The starting design is a 122-residue nanobody that sits against a MarR family protein from Planctomycetota, touching it with all three CDR loops and part of its framework.

Target sequence: MPKKLPQKRRPPVGTAVATPASKKKAGVASPADSLASRPPSWTFLTNHAHAIILLSQEPSIILREVAVRIGITERAVQRIIAELEEAGYIEKHKVGRQNHYRILASQPLRHPIENHRTIGDLLDLIRRGR

Starting nanobody: QVQLQESGGGLVQAGGSLRLSCAASGNTSGISITGWYRQAPGKEREFVAGINSRGTADYADSVKGRFTISRDNAKNTVYLQMNSLKPEDTAVYYCAVFVRSKRSPYTSKRYWGQGTQVTVSS

Predicted complex (target, then binder):
């Protein structure tokens, strides 16, 4: 199941009814049929970006809710959080019984195309563009 | 690989000021941010302030407006100017750097200094 993206998404699927429409490309029926059966589309931002956006907005969000909001498994969210911690983008600490996440906003982005900007710049872009 | 030397700690009365310095030496080429953390007795180490190589800074809410982080790239040194000090600021202050791995871009390694004591008397 997993792809080029930074992590493996959760499973297809533990449901009795699954609709992986993208795997049905062997015959084109009609334009409406193609649109209706298409698999999930790509997005410009990765699930890492989605996770850290949510953490910046709701620092004490529980990871099960992060999973629901992104549309991936909680196991995938846990891996993303660990990767963000290892890369120095977030730090976790307890506030009472809840995890609280701090964003290290001055940390530069990683890819050479964008590493002149910070994770704080990315988060500002999403916030300010509303 | 990276060595950090803190200085500037000491005893100061409430309302006073101190300036901490963190000089980095060794292989500093991968440093993505330099930060100050502090630990009071019986408490967890907490973030105070951080700055990247281009000068972008961030601060913990508890110190905003009172502390200023800055850097001198020529000296590989980061400063923490602490003004309007309170007894609650009493802690061991640690400099830390995050160094990005050239071999594994998904990881950073954090290196810590030895710490410098700041004591604010009432």
């Amino acid at each position: 199941m997993p792809k080029k993206l930074p992590q493996k998404r959760r499973p297809p699927v533990g449901t009795a009814v699954a609709t992986p429409a993208s795997k049905k490309k062997a015959g084109v029926a009609s334009p409406a049929d193609s649109l209706a059966s298409r698999p999930p589309s790509w997005t410009f931002l990765t699930n890492h970006a989605h996770a850290i956006i949510l953490l910046s907005q709701e620092p004490s969000i529980i990871l099960r809710e992060v999973a629901v909001r992104i549309g991936i498994t909680e196991r995938a969210v846990q891996r993303i959080i660990a990767e963000l911690e290892e890369a120095g983008y977030i730090e976790k600490h307890k506030v009472g019984r809840q995890n609280h996440y701090r964003i290290l906003a001055s940390q530069p982005l990683r890819h050479p195309i964008e590493n002149h900007r910070t994770i704080g710049d990315l988060l500002d872009l999403i916030r300010r563009g509303r | 690989q990276v060595q950090l030397q803190e200085s500037g700690g000491g005893l100061v009365q409430a309302g006073g000021s101190l300036r901490l310095s963190c000089a980095a030496s060794g292989n500093t080429s991968g440093i993505s941010i330099t930060g100050w953390y502090r630990q009071a007795p019986g408490k967890e180490r907490e973030f105070v302030a951080g700055i990247n190589s281009r000068g972008t800074a961030d601060y913990a809410d508890s110190v905003k407006g009172r502390f200023t982080i800055s850097r001198d790239n020529a000296k590989n040194t980061v400063y923490l100017q602490m003004n309007s000090l309170k007894p609650e600021d009493t802690a061991v202050y640690y400099c830390a750097v995050f160094v990005r791995s050239k071999r594994s871009p998904y990881t950073s390694k954090r290196y810590w200094g030895q710490g410098t004591q700041v004591t604010v008397s009432s």

All structures and outcomes described here are model predictions rather than experimental findings. Residues are numbered sequentially along each chain, not by an antibody scheme.

Much of the interface follows a target loop from Leu104 to Arg110. In CDR1, Ser32 hydrogen bonds to target Gln107, and Ile33 rests against the same loop. In CDR2, Asn52 and Asp58 bond to the loop's backbone, and Asp58 forms a salt bridge with target Arg102. In CDR3, Phe98 covers target Gly88 and Leu104, while Arg100 and Tyr106 hold the loop's far end. Binder Tyr37 and Arg110 both meet target Glu91. Each chain has an Arg110, so the two need keeping apart.

## Step 1: position 108

What happens on changing binder serine 108 to isoleucine, in CDR3?

Result: Predicted affinity decreases. The serine only grazes Glu86 and Ala87 on a target helix. Isoleucine settles against Ala87, but binder Asn52 and Arg100 lose their packing with target Pro108, and Arg100 loses its hydrogen bond to Leu109. The local gain seems to cost a better grip elsewhere, and the starting design stays.

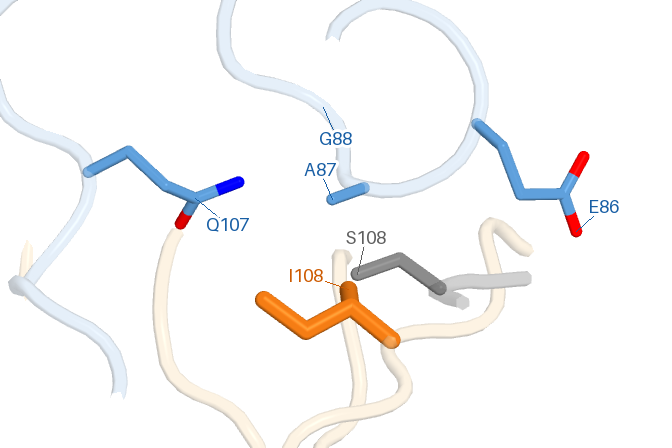
Serine 108 to isoleucine, with the old side chain gray, the new one orange, and target Glu86, Ala87, Gly88 and Gln107 blue. Here and below, any dashes link polar atoms that lie close in one sampled model; only those that persist from model to model count as bonds in the text.

## Step 2: position 100

How does the binder respond to changing arginine 100 to alanine, in CDR3?

Result: It is predicted to bind far worse. Arginine hydrogen bonds to target Tyr89 and the backbone of Pro108 and Leu109. Alanine's methyl group has neither the reach nor the donors for this, which probably explains why the variant has no reliable placement on the target.

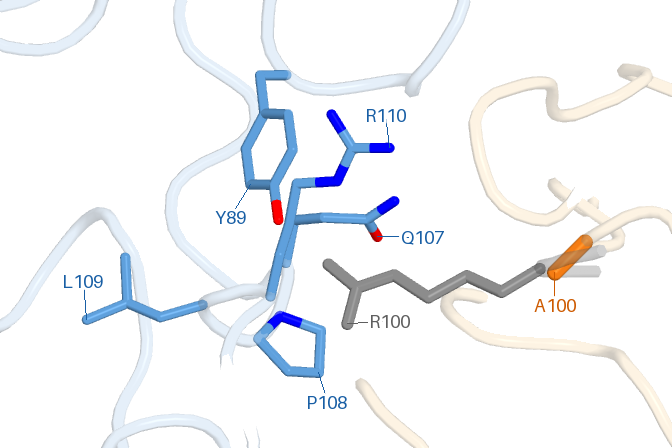
Arginine 100 to alanine, near target Tyr89, Pro108, Leu109 and Arg110.

## Step 3: positions 58, 106 and 110

What comes of changing binder aspartate 58 to arginine, tyrosine 106 to phenylalanine and arginine 110 to lysine?

Result: The combination is predicted to be very harmful, and no convincing complex emerges. Reversing the charge at 58 would put a positive group beside target Arg102, its former salt-bridge partner. That is a plausible cause, but the CDR3 edits, facing target Arg110 and Glu91, cannot be separated from it.

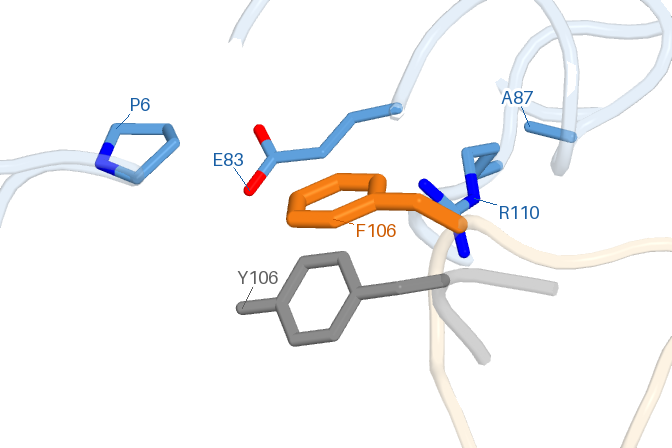
Tyrosine 106 to phenylalanine, overlaid on the earlier pose, near target Glu83, Ala87 and Arg110.

## Step 4: positions 56 and 108

What about threonine 56 to histidine in CDR2, with serine 108 to tyrosine in CDR3?

Result: Predicted affinity is much lower. The original small residues only brush the target, Thr56 at Ser106 and Ser108 at Glu86 and Ala87. Rings may crowd these edges, though the variant's placement is too uncertain to show it.

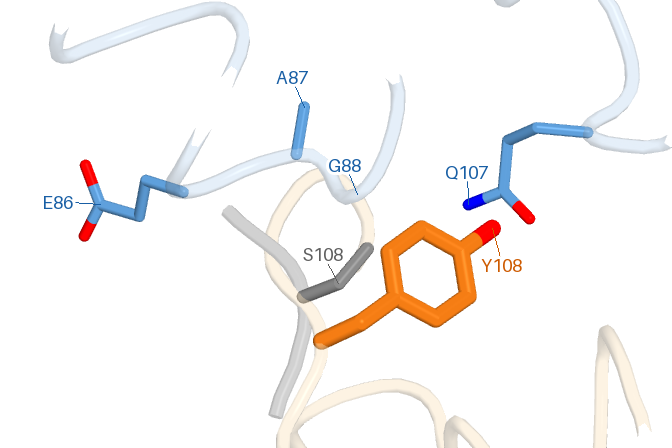
Serine 108 to tyrosine, beside target Glu86, Ala87 and Gly88.

## Step 5: positions 32, 58 and 100

How does the binder fare with serine 32 to threonine, aspartate 58 to phenylalanine and arginine 100 to methionine?

Result: It is predicted to bind much worse, with no dependable pose. Threonine keeps a hydroxyl for target Gln107, but phenylalanine cannot form a salt bridge with Arg102, and methionine cannot donate arginine's hydrogen bonds. Losing both polar anchors is the likely problem.

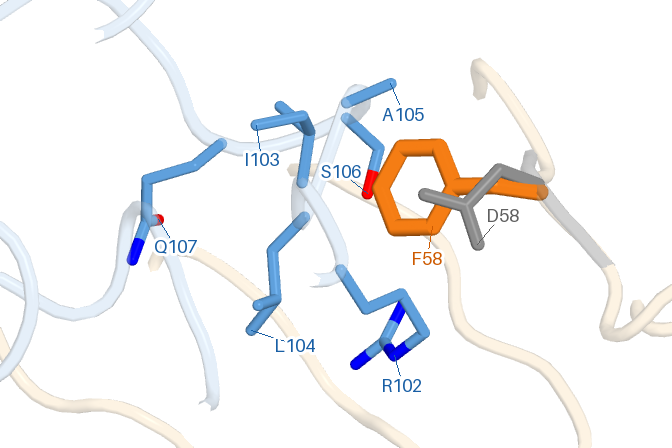
Aspartate 58 to phenylalanine, overlaid on the earlier pose, near target Arg102, Ala105 and Ser106.

## Step 6: position 33

What follows from changing isoleucine 33 to threonine, in CDR1?

Result: Predicted affinity increases greatly. Isoleucine lies against target Leu104, Ser106 and Gln107, while the smaller, more polar threonine keeps only Gln107. Elsewhere, binder Asp58 gains a hydrogen bond to target Ser106. The loop may settle more comfortably, although the contacts do not fully explain so large a gain. The Thr33 variant becomes the best design so far.

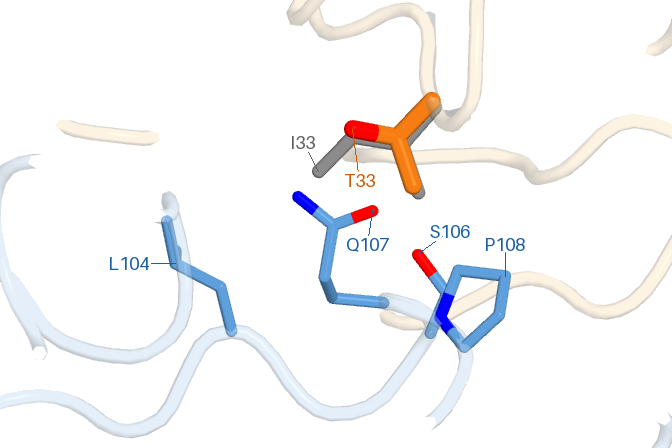
Isoleucine 33 to threonine, with target Leu104, Ser106, Gln107 and Pro108.

## Step 7: position 98

With Thr33 in place, what does changing phenylalanine 98 to leucine in CDR3 do?

Result: The edit is expected to reduce affinity sharply. The ring now lies on target Ala87 and Gly88, whereas leucine reaches only Gly88. Binder Ser108 picks up Ala87 but loses its hydrogen bond to the backbone of target Glu86. A flat ring may cover the surface at glycine better than a branched chain does.

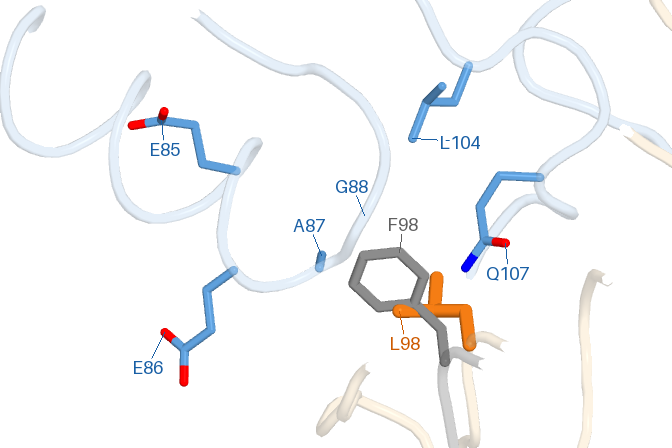
Phenylalanine 98 to leucine, near target Glu86, Ala87, Gly88 and Leu104.

## Step 8: position 108

How does binder serine 108 to isoleucine behave in the Thr33 design?

Result: Predicted affinity is far lower. Isoleucine contacts target Ala87 and Arg110 but gives up serine's hydrogen bond to Glu86. Binder Phe47 gains a backbone bond to target Glu91, yet Tyr37 loses its bond there, Thr33 leaves target Gln107, and Asp58 loses its bond to Ser106. Such scattered changes suggest that the whole nanobody shifts.

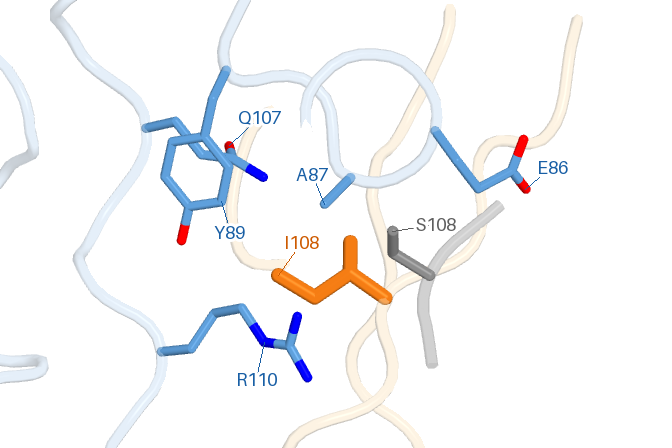
Serine 108 to isoleucine, with target Glu86, Ala87 and Arg110.

## Step 9: positions 54, 98 and 106

What is the effect of binder arginine 54 to tyrosine, phenylalanine 98 to methionine and tyrosine 106 to aspartate?

Result: The set is predicted to be very harmful. Tyr54 still touches target His116, Met98 keeps Gly88 but not Ala87, and Asp106 trades packing and a backbone bond with target Arg110 for a salt bridge. CDR3 gains contacts on the helix, while binder Phe47, Asp58 and Arg100 each lose one with the target loop. The gains apparently fail to compensate.

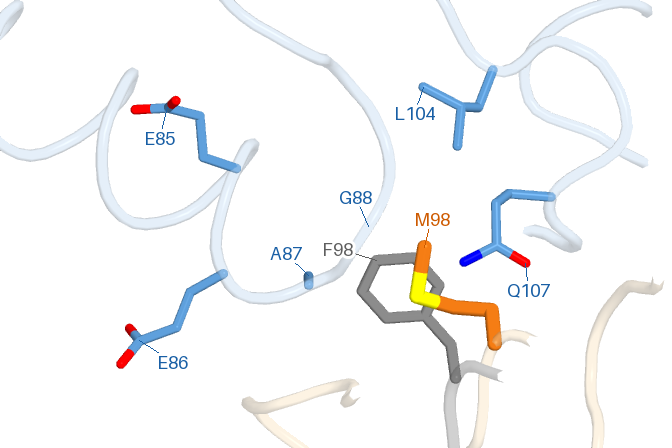
Phenylalanine 98 to methionine, near target Glu86, Ala87 and Gly88.

## Step 10: positions 57, 58 and 100

What if the binder changes alanine 57 to tryptophan, aspartate 58 to glutamate and arginine 100 to lysine?

Result: Predicted affinity decreases steeply, and the pose becomes uncertain. Both charges survive, but glutamate is longer than the aspartate that fits target Ala105 and Ser106, and lysine lacks arginine's broad array of donors. Tryptophan adds bulk where alanine hardly meets Ser106. Any of these could contribute.

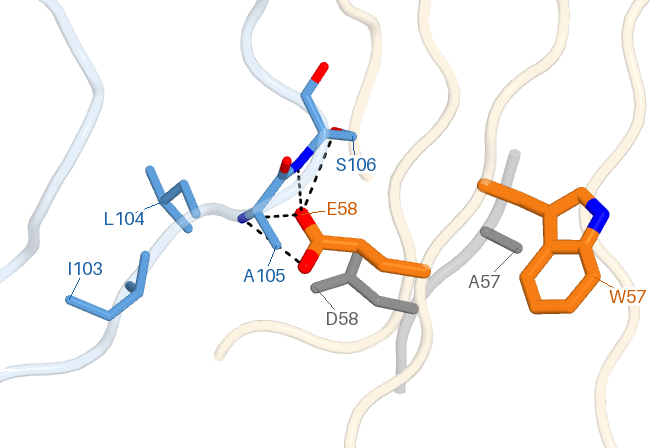
Aspartate 58 to glutamate and alanine 57 to tryptophan, beside target Ile103 through Ser106.

## Step 11: positions 32 and 98

How do binder serine 32 to threonine and phenylalanine 98 to tyrosine work together?

Result: The variant is predicted to bind far worse. Thr32 keeps the hydrogen bond to target Gln107 and adds contact with Pro108, while Tyr98 retains Gly88 but loses Ala87. CDR2 seems to loosen, as Asn52 loses its packing against target Pro108, and Asp58 its packing against Ala105 and bond to Ser106.

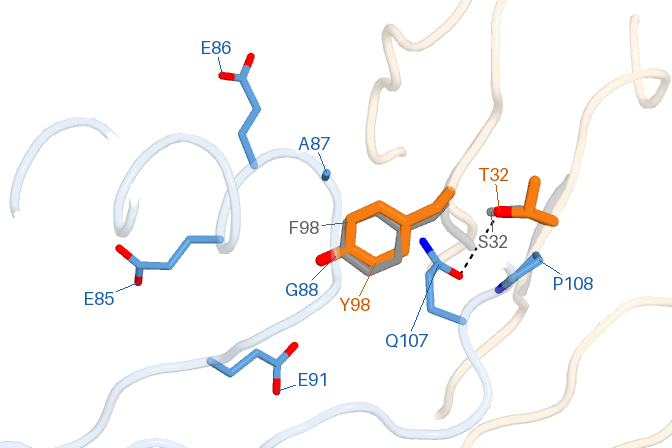
Phenylalanine 98 to tyrosine and serine 32 to threonine, with target Ala87, Gly88, Gln107 and Pro108.

## Step 12: position 100

What does binder arginine 100 to tyrosine do by itself?

Result: It is expected to reduce affinity greatly. Tyrosine lies against target Arg110 and bonds to its backbone, but the bonds to Tyr89, Pro108 and Leu109 disappear, as does the one from binder Asp58 to target Ser106. A single hydroxyl appears a poor substitute for a guanidinium group serving several partners.

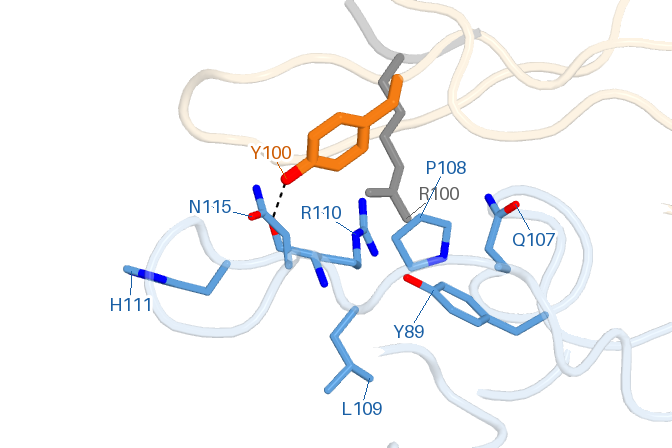
Arginine 100 to tyrosine, among target Tyr89, Pro108, Leu109 and Arg110.

## Step 13: positions 52 and 54

What happens with asparagine 52 to tyrosine and arginine 54 to threonine, both in CDR2?

Result: Predicted affinity is much lower, with no trustworthy model of the complex. Asn52 bonds to the backbone of target Ser106 and nestles against Pro108, where tyrosine may be too large. Threonine may also be too short to reach target His116 as Arg54 does.

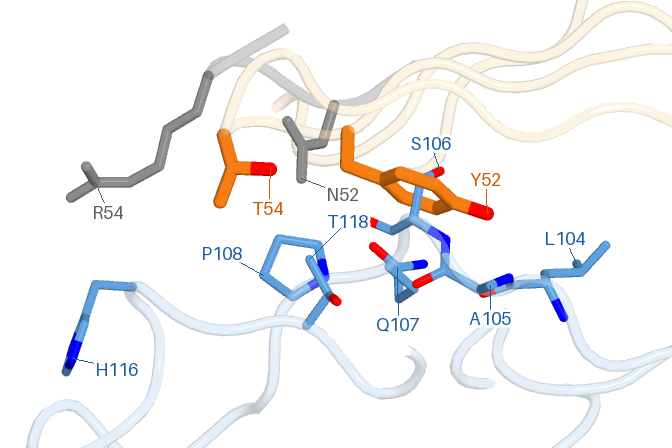
Asparagine 52 to tyrosine and arginine 54 to threonine, overlaid on the earlier pose, near target Ser106, Pro108 and His116.

## Step 14: positions 51, 58 and 100

Where do binder isoleucine 51 to serine, aspartate 58 to valine and arginine 100 to tryptophan lead?

Result: They are predicted to be very harmful, leaving the binding arrangement unclear. Ile51 scarcely reaches the target, so its edit may act on the nanobody's own fold. Valine cannot make aspartate's hydrogen bonds to target Ala105 and Ser106, and tryptophan is unlikely to reproduce arginine's network.

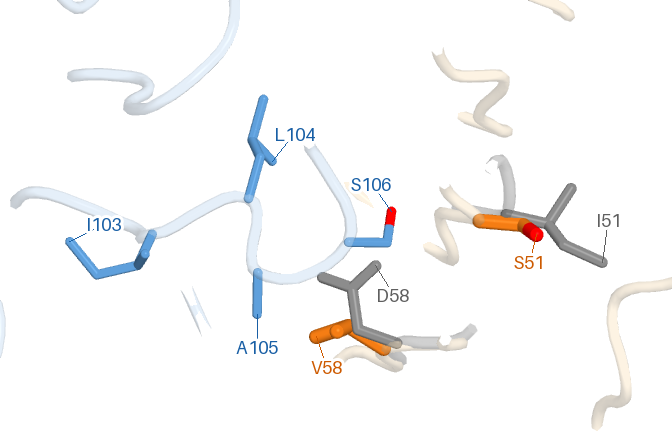
Aspartate 58 to valine and isoleucine 51 to serine, overlaid on the earlier pose, beside target Ile103 through Ser106.

## Step 15: position 98

How does binder phenylalanine 98 to tyrosine fare alone?

Result: Predicted affinity decreases. Tyrosine keeps target Gly88, reaches Leu104 and hydrogen bonds to Glu91. However, it leaves Ala87, and binder Ser108 swaps its bond to target Glu86 for contact with Ala87, as in step 7. An added hydrogen bond need not be a net gain.

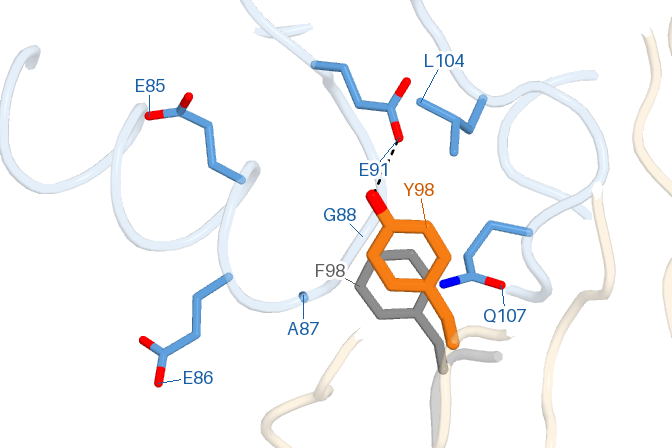
Phenylalanine 98 to tyrosine, with target Ala87, Gly88, Glu91 and Leu104.

## Step 16: positions 51 and 100

What about binder isoleucine 51 to methionine together with arginine 100 to tyrosine?

Result: This variant is predicted to bind far worse, and its position on the target is unresolved. Tyr100 alone already forfeits the bonds to target Tyr89, Pro108 and Leu109, and methionine at the fringe near Ser106 offers no rescue. The Thr33 variant remains the best design so far.

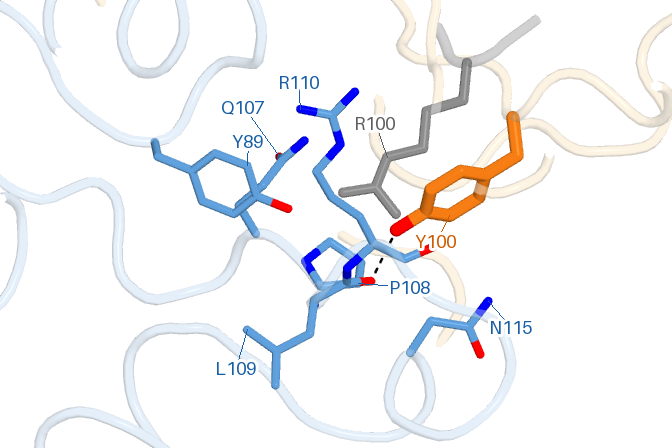
Arginine 100 to tyrosine, near target Tyr89 and Gln107 through Arg110.

## Step 17: positions 33, 98 and 108

What comes of binder threonine 33 to leucine, phenylalanine 98 to histidine and serine 108 to isoleucine?

Result: The combination is expected to enhance affinity. Leu33 spans target Leu104, Ser106 and Gln107, where threonine touches only the last. His98 keeps a flat ring on Gly88 and hydrogen bonds to Gln107. It leaves Ala87, which Ile108 covers while bonding backbone to backbone with target Glu86. Binder Thr107 also meets Glu86. In CDR2, the backbones of Thr56 and Asp58 bond to target Ser106, replacing Asp58's earlier hydrogen bonds.

Since Ile108 alone is twice predicted to be harmful, its effect may depend on its companions, and no single edit can take the credit. All three carry forward.

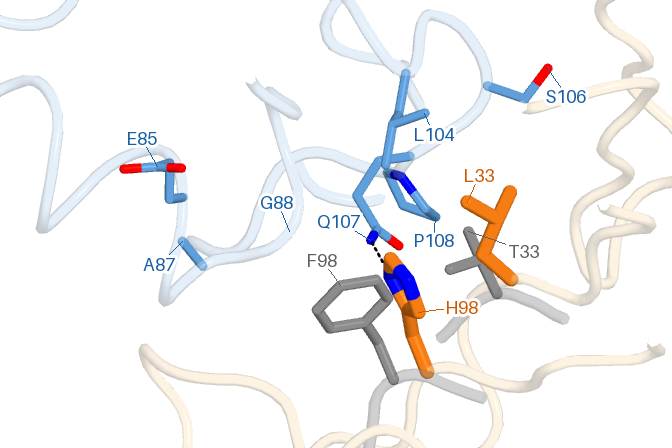
Phenylalanine 98 to histidine and threonine 33 to leucine, with target Gly88, Leu104, Ser106 and Gln107.

## Step 18: positions 107 and 110

What follows from threonine 107 to lysine and arginine 110 to lysine, both in the binder's CDR3?

Result: Predicted affinity is higher, and both edits are kept. Lys107 lies against target Glu86 as threonine does, and Lys110 preserves the salt bridge with Glu91. The unchanged contacts do not explain the gain, though extra positive charge near acidic Glu86 may help.

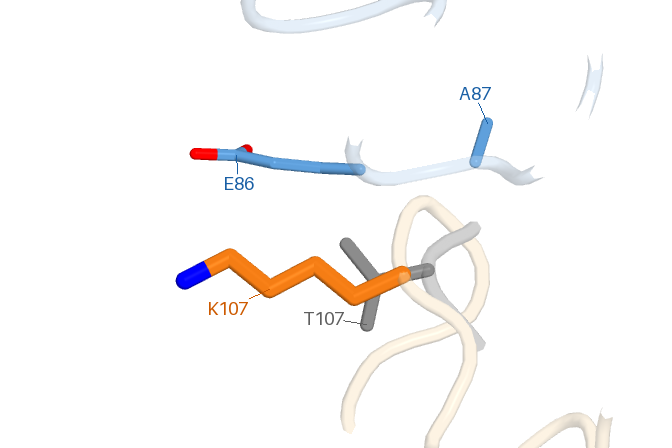
Threonine 107 to lysine, beside target Glu86 and Ala87.

## What the target wants

The best design overall comes from step 18 and is predicted to bind far better than the start, with a confidently modelled interface. It differs from the start by Leu33, His98, Lys107, Ile108 and Lys110.

Final nanobody: QVQLQESGGGLVQAGGSLRLSCAASGNTSGISLTGWYRQAPGKEREFVAGINSRGTADYADSVKGRFTISRDNAKNTVYLQMNSLKPEDTAVYYCAVHVRSKRSPYKIKKYWGQGTQVTVSS

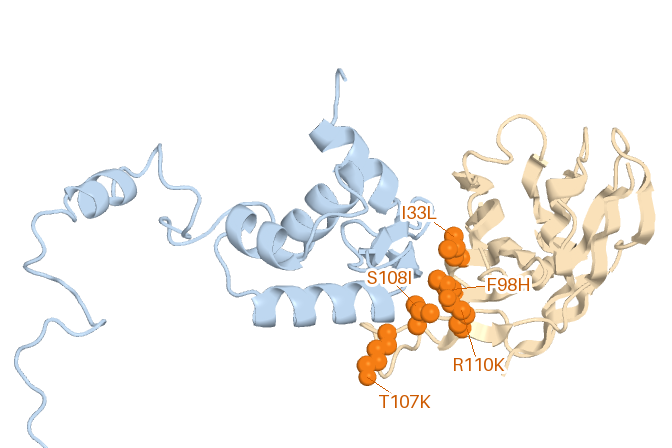
The final complex, with the target pale blue, the binder pale orange and side chains that differ from the start as orange spheres.

The predictions favor a precise polar grip on the target loop from Leu104 to Arg110. Binder Arg100 has the clearest support, since both single replacements sharply lower predicted affinity. Compact polar residues also stay at Ser32, Asn52 and Asp58, the last facing target Arg102, although these are only ever changed alongside other edits.

Near the target's acidic Glu86 and Glu91, the predictions favor lysines at binder positions 107 and 110, tested as a pair, with Tyr37 bonding to Glu91. Binder positions 33, 98 and 108 are best chosen together: threonine, phenylalanine and serine do well, and leucine, histidine and isoleucine do better. Both sets place a flat ring over target Gly88.

The predictions disfavor replacing binder Arg100, putting leucine or tyrosine at 98, enlarging 108 on its own, and combinations that alter Asn52 or Asp58. Here, a new contact is worth having only when it outweighs what the rest of the interface gives up.